# Nanobody design against 6-phospho-beta-glucosidase

A tryptophan in a loop near the end of the target chain stands out at this site, among hydrophobic strands, a charged helix and an aspartate-bearing loop. The target is 6-phospho-beta-glucosidase from Enterobacteriaceae, possibly just one domain of it, and the binder is a 118-residue nanobody. All structures and binding effects here are computed, not measured.

Target sequence: MSQKLKVVTIGGGSSYTPELLEGFIKRYHELPVSELWLVDVEGGKAKLDIIFDLCQRMIDNAGVPMKLYKTLDRREALKDADFVTTQLRVGHYPRANWMNVFH

Starting nanobody: QVQLQESGGGLVQAGGSLRLSCAGSGRTDDIILVAWFRQAPGKEREFVSSINFGNGRKVYRDSVKGRFTIARDNAANAVYLQMNSLKPEDTAVYYCAAVDLDTADFYWGQGTQVTVSS

Folding the sequences together gives this model.
């Protein structure tokens, strides 16, 4: 895919978000996600901020040109989304190949 | 509160065409994104195409680009997938999915079978 892609993750303050991001980073050349938006609710803000900081360090370390955003306003995030994910269960549940879902 | 129903599947020879329909009912006013997925026997469900209702952007899986066209009919409250130049590898159950802008809820249809014979 040659398009710039916006992915929105609902419940982005989840402890599973770094595993999701690791997958996007590893497959960046196949699926160049240009924007990743982490969305949560007010009650999840503290964890969202922690997860965001970790994910930003992962992106910086990998050197991929992916922009990371966080917001409590899901309408702002979803308005222009190309793909939406919610409550990813990578590594704790029967596996689905999320790249196949996206591709 | 949103129900999606796919239709338009069937048996077709390779090189043929089908048009799938994803009809929405219930509280559809806030649906922002509709996508088609497909699942062949023994395989994972895979993305086919999507359309964002806010900005009109369309995304296609590379293997269908140029053969499939996604389109919205707002008056009919439906999304269509026009499938041309069909190949046996397009054989699958096709599902539509919708995302609500306000709640971020996901809704799935029950699927429609597409069978492409060689």
């Amino acid at each position: 895919m040659s398009q710039k892609l916006k992915v929105v993750t609902i419940g982005g303050g989840s402890s599973y978000t770094p595993e999701l991001l690791e997958g996007f980073i590893k497959r960046y050349h196949e699926l160049p996600v240009s924007e990743l938006w982490l969305v949560d609710v007010e009650g999840g803000k503290a964890k969202l901020d922690i997860i965001f900081d970790l994910c930003q360090r992962m992106i910086d370390n990998a050197g991929v040109p992916m922009k990371l955003y966080k917001t409590l306003d899901r309408r702002e995030a979803l308005k222009d989304a190309d793909f939406v994910t919610t409550q990813l269960r990578v590594g704790h549940y029967p596996r689905a190949n999320w790249m196949n879902v996206f591709h | 509160q949103v129900q999606l129903q796919e239709s338009g599947g069937g048996l077709v020879q390779a090189g043929g065409s089908l048009r799938l329909s994803c009809a929405g009912s219930g509280r559809t006013d806030d649906i922002i994104l509709v996508a088609w997925f497909r699942q062949a026997p023994g395989k994972e469900r895979e993305f086919v195409s999507s359309i964002n209702f806010g900005n009109g952007r369309k995304v296609y899986r590379d293997s269908v680009k140029g053969r499939f066209t996604i389109a919205r009919d707002n008056a009919a409250n439906a999304v269509y997938l026009q499938m041309n130049s069909l190949k046996p590898e397009d054989t699958a159950v096709y599902y539509c999915a919708a995302v609500d802008l306000d709640t971020a809820d996901f809704y799935w249809g029950q699927g429609t079978q597409v069978t492409v014979s060689s």

Numbering runs sequentially along each chain and follows no antibody scheme. Substitutions are always in the binder, and each design is compared with its parent, the best design up to that point.

At the start, binder CDR2 meets the target's Lys79–Asp82 stretch and N-terminus. CDR3 lies against the target helix bearing Arg74, Arg75 and Leu78 and against nearby strands, while framework phenylalanines cover target Phe83, Val101 and Phe102.

## p.Ser50Phe, p.Asp102Ile, p.Ala104Lys

Combining p.Ser50Phe in CDR2 with p.Asp102Ile and p.Ala104Lys in CDR3 is predicted to weaken binding greatly. No reliable pose emerges. In the parent, Ser50 grazes target Asp82, Asp102 forms a salt bridge with target Arg75, and Ala104 rests on target Ile10. Losing the charge pair, crowding Asp82 or placing lysine on a hydrophobic strand could each contribute.

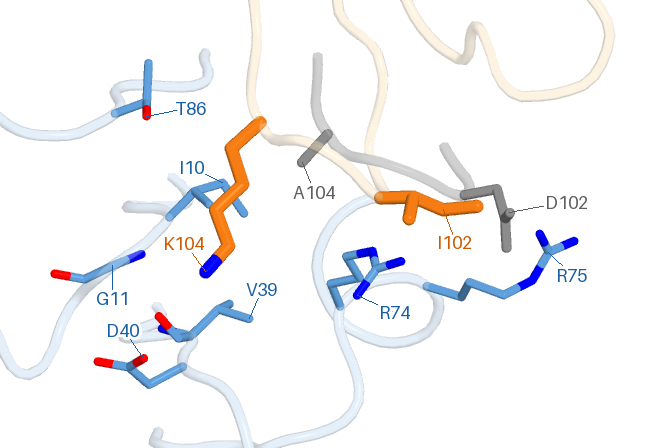
p.Ala104Lys and p.Asp102Ile are overlaid on the parent's pose near target Ile10, Arg74 and Arg75, with old side chains gray, new ones orange and target residues blue. Dashes in these pictures mark polar contacts in a single prediction; the text goes by what most predictions agree on, which may be fewer bonds.

## p.Asn55His, p.Leu101Tyr

With p.Asn55His in CDR2 and p.Leu101Tyr in CDR3, the design underperforms badly in silico. The parent's Asn55 brushes target Asp80, and its Leu101 packs against target Arg75 and Leu78. Both replacements bring rigid rings that may fit poorly, but the complex is too uncertain to show their contacts.

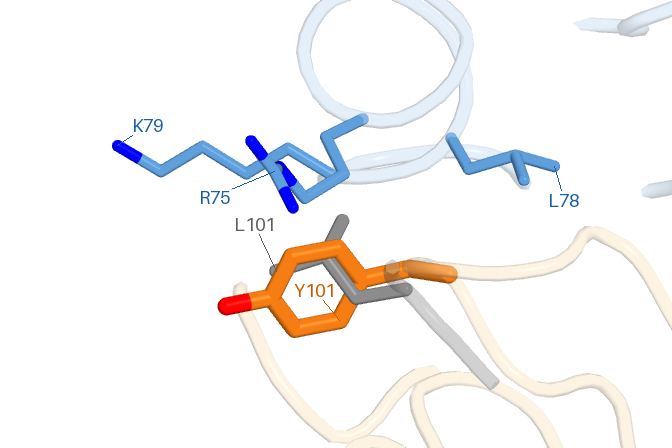
p.Leu101Tyr is shown with target Arg75, Leu78 and Lys79.

## p.Asp30Ser, p.Leu101Ile

The pair p.Asp30Ser in CDR1 and p.Leu101Ile in CDR3 is computed to be favorable. Asp30 only skims target Arg75, and serine makes no lasting contact. Ile101 keeps leucine's packing on target Arg75 and Leu78 and adds Lys79, while binder Ser50 gains a hydrogen bond to the target's Asp82 backbone. Isoleucine's branching may suit this helix face, though the two effects are not separated. This design becomes the parent.

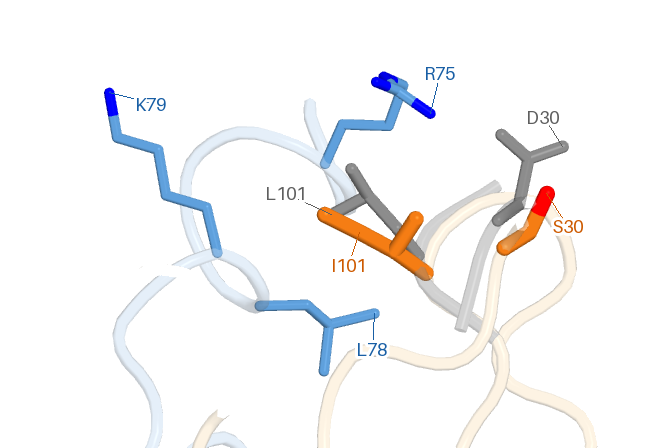
p.Leu101Ile and p.Asp30Ser appear beside target Arg75, Leu78 and Lys79.

## p.Asn52Tyr

On its own, p.Asn52Tyr in CDR2 is expected to give a far weaker binder. Asn52 hydrogen-bonds to the backbone of target Lys79 and Ala81 and lies against Asp80. With tyrosine there is no dependable pose, probably because a long aromatic side chain cannot replace a compact amide so close to the target's main chain.

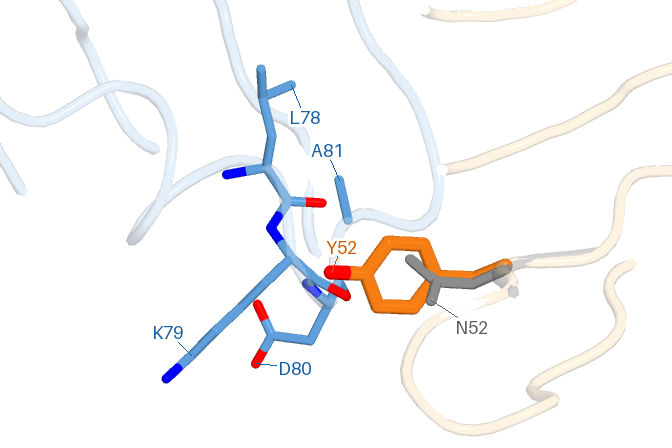
p.Asn52Tyr is overlaid on the parent's pose at target Lys79, Asp80 and Ala81.

## p.Asp102Thr, p.Thr103Tyr, p.Ala104Ile

Three adjacent CDR3 substitutions, p.Asp102Thr, p.Thr103Tyr and p.Ala104Ile, are together computed to be highly unfavorable. The binder cannot be placed with confidence. Threonine lacks the charge that pairs with target Arg75, and the other two add bulk where Thr103 grazes target Arg74 and Ala104 meets target Ile10. Their individual shares are unknown.

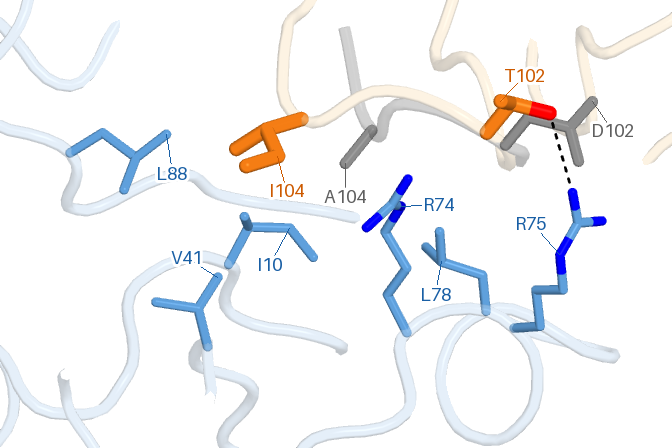
p.Ala104Ile and p.Asp102Thr are drawn with target Ile10, Arg74 and Arg75.

## p.Asn55Leu

The CDR2 substitution p.Asn55Leu is predicted to weaken binding sharply. Leucine packs against target Asp80, which asparagine only brushes, but other contacts go. Binder Ile32 leaves target Lys79, and Ser50 and Asn52 lose their hydrogen bonds to the backbone of target Asp82 and Lys79, respectively. A nonpolar group beside a carboxylate may unsettle the whole loop.

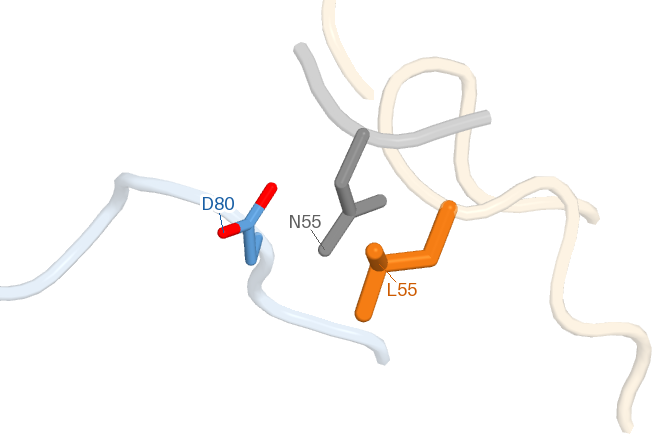
p.Asn55Leu is shown next to target Asp80.

## p.Ile101Tyr

Carrying p.Ile101Tyr in CDR3, the design underperforms its parent in silico. Tyrosine still packs on target Arg75 and Leu78 but loses Lys79. The ring is accommodated, yet it seems to match the helix surface less well than isoleucine.

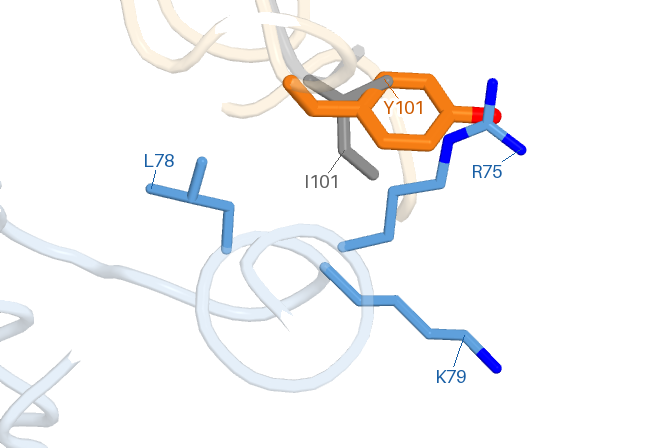
p.Ile101Tyr is drawn against target Arg75, Leu78 and Lys79.

## p.Asp102Glu, p.Ala104Leu

Lengthening two CDR3 side chains with p.Asp102Glu and p.Ala104Leu is expected to produce a much weaker binder. Glu102 retains the salt bridge to target Arg75 and the main-chain hydrogen bond to target Arg74, and Leu104 touches Arg74 as well as Ile10. Binder Asn52 gains a bond to the target's Leu78 backbone and Asn55 packs on Asp80, but Ile32 and Ile101 both lose target Lys79. The extra length may shift the binder off that lysine.

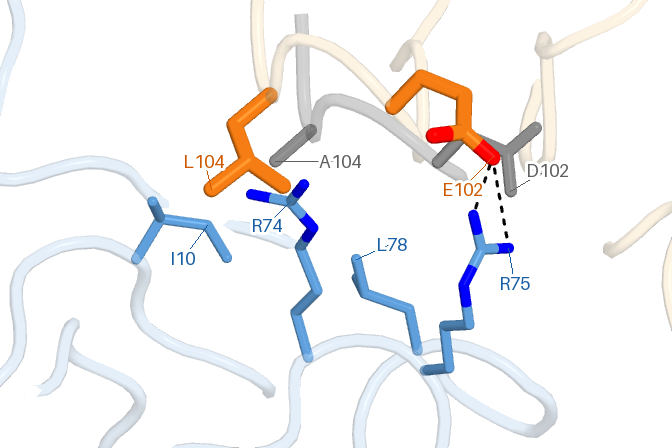
p.Ala104Leu and p.Asp102Glu appear with target Ile10, Arg74 and Arg75.

## p.Ile32Trp, p.Ile101Tyr

Together, p.Ile32Trp in CDR1 and p.Ile101Tyr in CDR3 are computed to be strongly unfavorable. Both parent isoleucines pack on target Lys79, and the variant has no credible pose. Tyrosine alone has a milder effect, so tryptophan probably adds to the penalty, perhaps through crowding.

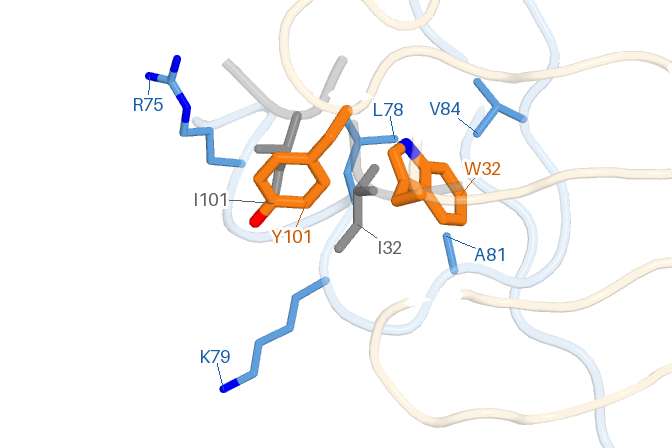
p.Ile101Tyr and p.Ile32Trp are shown near target Arg75, Leu78 and Lys79.

## p.Gly54Asp, p.Val99Tyr

The design with p.Gly54Asp in CDR2 and p.Val99Tyr in CDR3 underperforms by a wide margin in silico. Gly54 skims target Lys79 and Val99 rests on target Val84 in the parent, whereas the variant's placement is uncertain. Aspartate may be repelled by nearby target Asp80, or tyrosine may overfill the space at Val84.

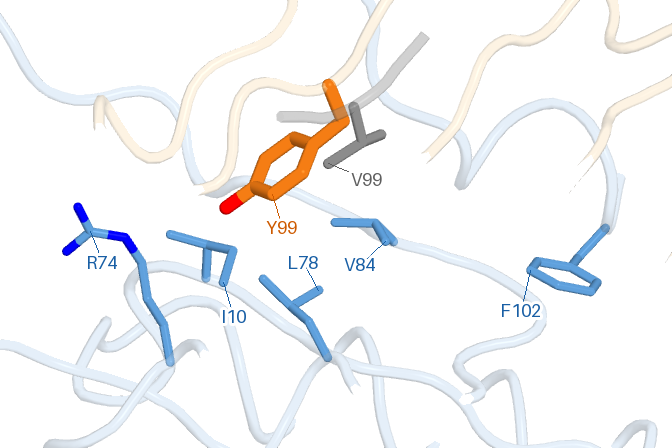
p.Val99Tyr is drawn among target Ile10, Leu78 and Val84.

## p.Asn52Thr, p.Val59Thr

Introducing p.Asn52Thr and p.Val59Thr into CDR2 is predicted to weaken binding severely. No trustworthy complex results. Threonine may be too short to reproduce Asn52's bonds to the target backbone, and at position 59 it puts a hydroxyl where valine packs on target Leu5 and Asp82. Either could matter.

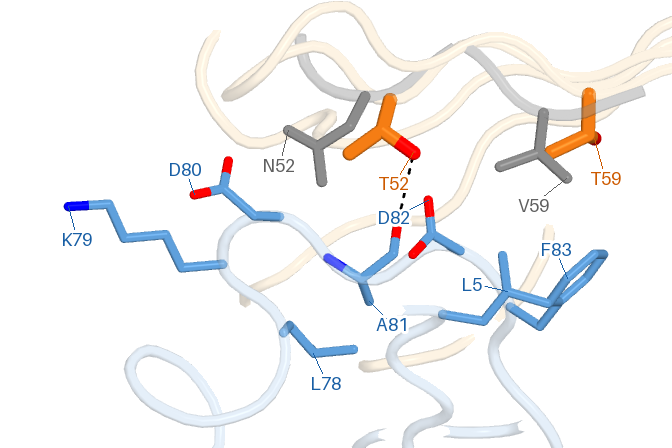
p.Asn52Thr and p.Val59Thr appear with target Leu5 and Lys79 through Asp82.

## p.Ile32Leu, p.Val59Pro, p.Phe106Leu

With p.Ile32Leu, p.Val59Pro and p.Phe106Leu, one in each CDR, the design is expected to be a weaker binder. Leu32 loses target Lys79, while Pro59 preserves the packing on target Leu5 and Asp82. Leu106 grazes target Thr86 and Asn97, where Phe106 has no persistent contact in this parent. New hydrogen bonds, from binder Asn55 to target Asp80 and from the Tyr60 backbone to target Gln3, apparently do not compensate. The Lys79 loss is a plausible but unproven cause.

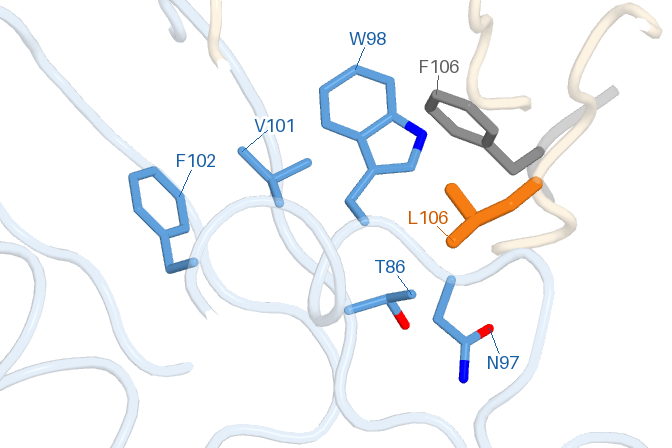
p.Phe106Leu is shown near target Thr86, Asn97 and Trp98.

## p.Asn52Asp, p.Ile101Leu, p.Phe106Glu

The set of p.Asn52Asp in CDR2 with p.Ile101Leu and p.Phe106Glu in CDR3 is computed to be very unfavorable. Its pose is unresolved. Aspartate cannot donate hydrogen bonds as Asn52 does, and it sets a negative charge beside target Asp80. Reverting to Leu101 and charging position 106 may also contribute.

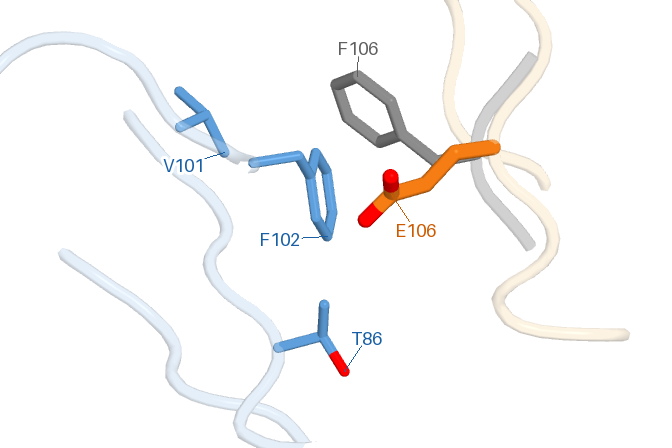
p.Phe106Glu is overlaid on the parent's pose near target Thr86, Val101 and Phe102.

## p.Phe106Gln

The single CDR3 substitution p.Phe106Gln outperforms the parent in silico. Glutamine lightly touches target Thr86, Ala96 and Asn97, replacing a ring with no stable partner. Elsewhere, binder Phe37 gains packing on target Phe83, and both Val59 and the Tyr60 backbone engage target Gln3. A flexible, neutral amide may let the binder settle more closely. This design is the new parent.

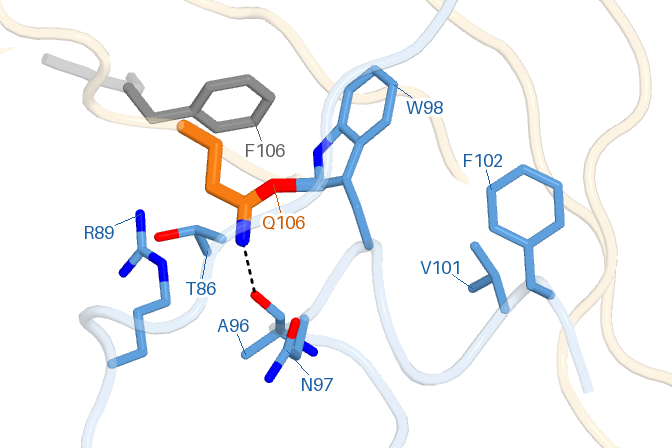
p.Phe106Gln is drawn with target Thr86, Ala96, Asn97 and Trp98.

## p.Arg57Leu, p.Lys58Arg

In CDR2, p.Arg57Leu with p.Lys58Arg is predicted to weaken binding drastically. The variant finds no convincing pose. Arg57 makes a salt bridge with target Asp82 and a hydrogen bond to the target's Lys4 backbone, and leucine's side chain can do neither. Lys58 binds target Gln3 through its main chain, so position 57 is the likelier cause.

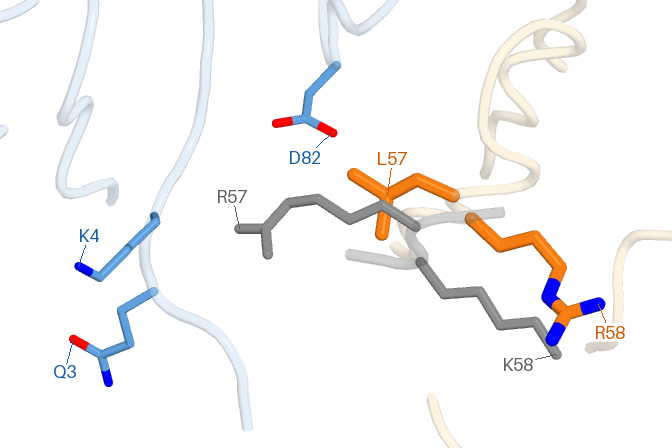
p.Arg57Leu and p.Lys58Arg appear beside target Gln3, Lys4 and Asp82.

## p.Ala97Pro, p.Ala104Gln

Replacing two CDR3 alanines through p.Ala97Pro and p.Ala104Gln is expected to give a far weaker binder. Position 97 makes no sustained contact before or after, and Gln104 adds target Arg74 to the Ile10 contact. Binder Asp62 gains target Met1, but Lys65 loses its hydrogen bond there and Ile101 loses target Lys79. Bulk at 104 may displace the loop, or proline may distort its base.

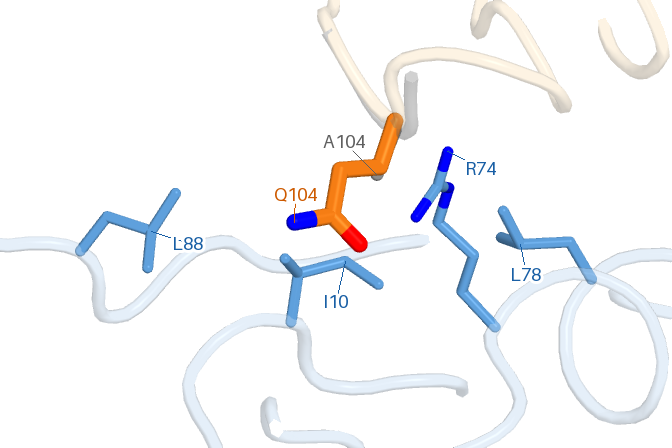
p.Ala104Gln is shown with target Ile10, Arg74 and Leu78.

## p.Ile32Val, p.Asp102Pro

Pairing p.Ile32Val in CDR1 with p.Asp102Pro in CDR3 yields a design that underperforms heavily in silico. No pose can be trusted. Valine has less reach toward target Lys79. Proline removes the charge facing target Arg75 and constrains the main chain that bonds to target Arg74.

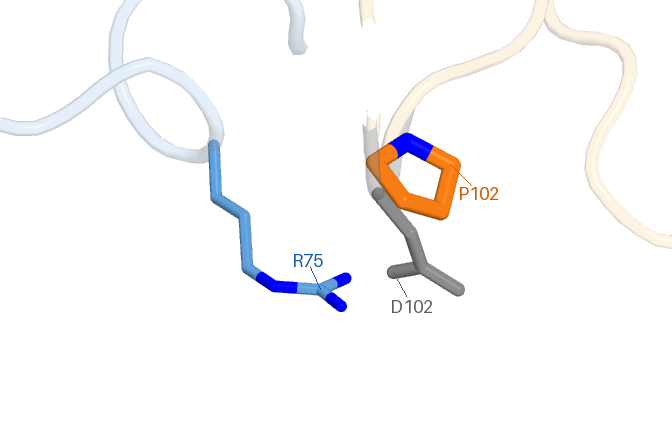
p.Asp102Pro is drawn next to target Arg75.

## p.Arg57Lys, p.Ile101Val, p.Thr103Lys

Taken together, p.Arg57Lys in CDR2 and p.Ile101Val and p.Thr103Lys in CDR3 are computed to be deeply unfavorable. With no reliable pose, the cause stays open. Lysine may not span target Asp82 and Lys4 as arginine does, valine offers the target helix less surface, and Lys103 brings positive charge toward target Arg74.

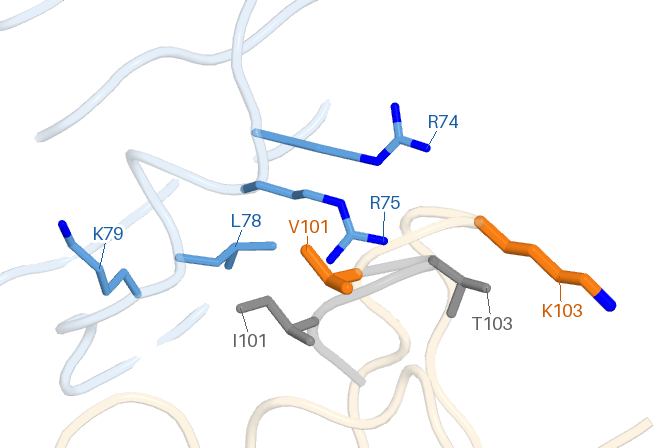
p.Ile101Val and p.Thr103Lys appear with target Arg74, Arg75, Leu78 and Lys79.

## p.Gly54Asn, p.Lys58Glu, p.Val59Pro

The CDR2 combination p.Gly54Asn, p.Lys58Glu and p.Val59Pro is predicted to strengthen binding. Asn54 packs on target Lys79, which glycine only skims, and hydrogen-bonds to target Asp80. Binder Asn55 also bonds to Asp80, and Phe47 gains target Leu31. Positions 58 and 59 give up most of their hold on target Gln3, though Pro59 keeps Leu5 and Asp82. Arg57 packs less on Asp82 but retains its salt bridge. The amides around Asp80 may explain the gain, although no substitution is isolated. All three are kept.

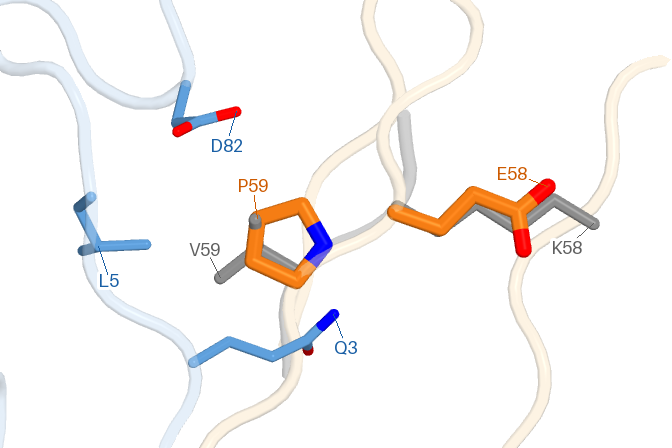
p.Val59Pro and p.Lys58Glu are shown with target Gln3, Leu5 and Asp82.

## Final design

The best design overall carries p.Asp30Ser, p.Gly54Asn, p.Lys58Glu, p.Val59Pro, p.Leu101Ile and p.Phe106Gln. It is expected to be a far stronger binder than the starting nanobody, and its interface is predicted with confidence.

Final sequence: QVQLQESGGGLVQAGGSLRLSCAGSGRTDSIILVAWFRQAPGKEREFVSSINFNNGREPYRDSVKGRFTIARDNAANAVYLQMNSLKPEDTAVYYCAAVDIDTADQYWGQGTQVTVSS

In this complex, binder Leu33, Ala35, Phe37, Ala97, Val99 and Trp108 surround the tryptophan, target Trp98. Binder Gln106 hydrogen-bonds to it and to target Thr86, and binder Arg61 forms a salt bridge with target Glu30.

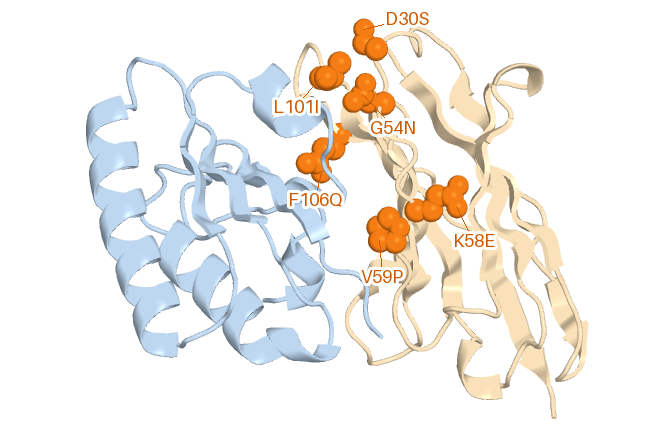
The final complex is shown with the target pale blue, the binder pale orange and side chains that differ from the start as orange spheres.

## What the target wants from a binder

Along the target's Lys79–Asp82 stretch, the predictions favor small polar side chains: Ser50 and asparagines at 52, 54 and 55. They favor charge pairs on either side, with binder Arg57 at target Asp82 and Asp102 at target Arg75, although neither binder residue is varied alone.

The preferred packing is compact and aliphatic, with isoleucines at 32 and 101 against target Lys79, Val99 on target Val84 and Ala104 on target Ile10. The framework supplies aromatic cover for target Phe83 and Trp98, and neutral glutamine is favored over phenylalanine at 106.

The predictions argue against aromatic rings at 52 or 101 and against leucine at 55. Designs that enlarge Ala104, replace Arg57 or Asp102, or lose packing on target Lys79 all underperform in silico, even when they gain contacts elsewhere.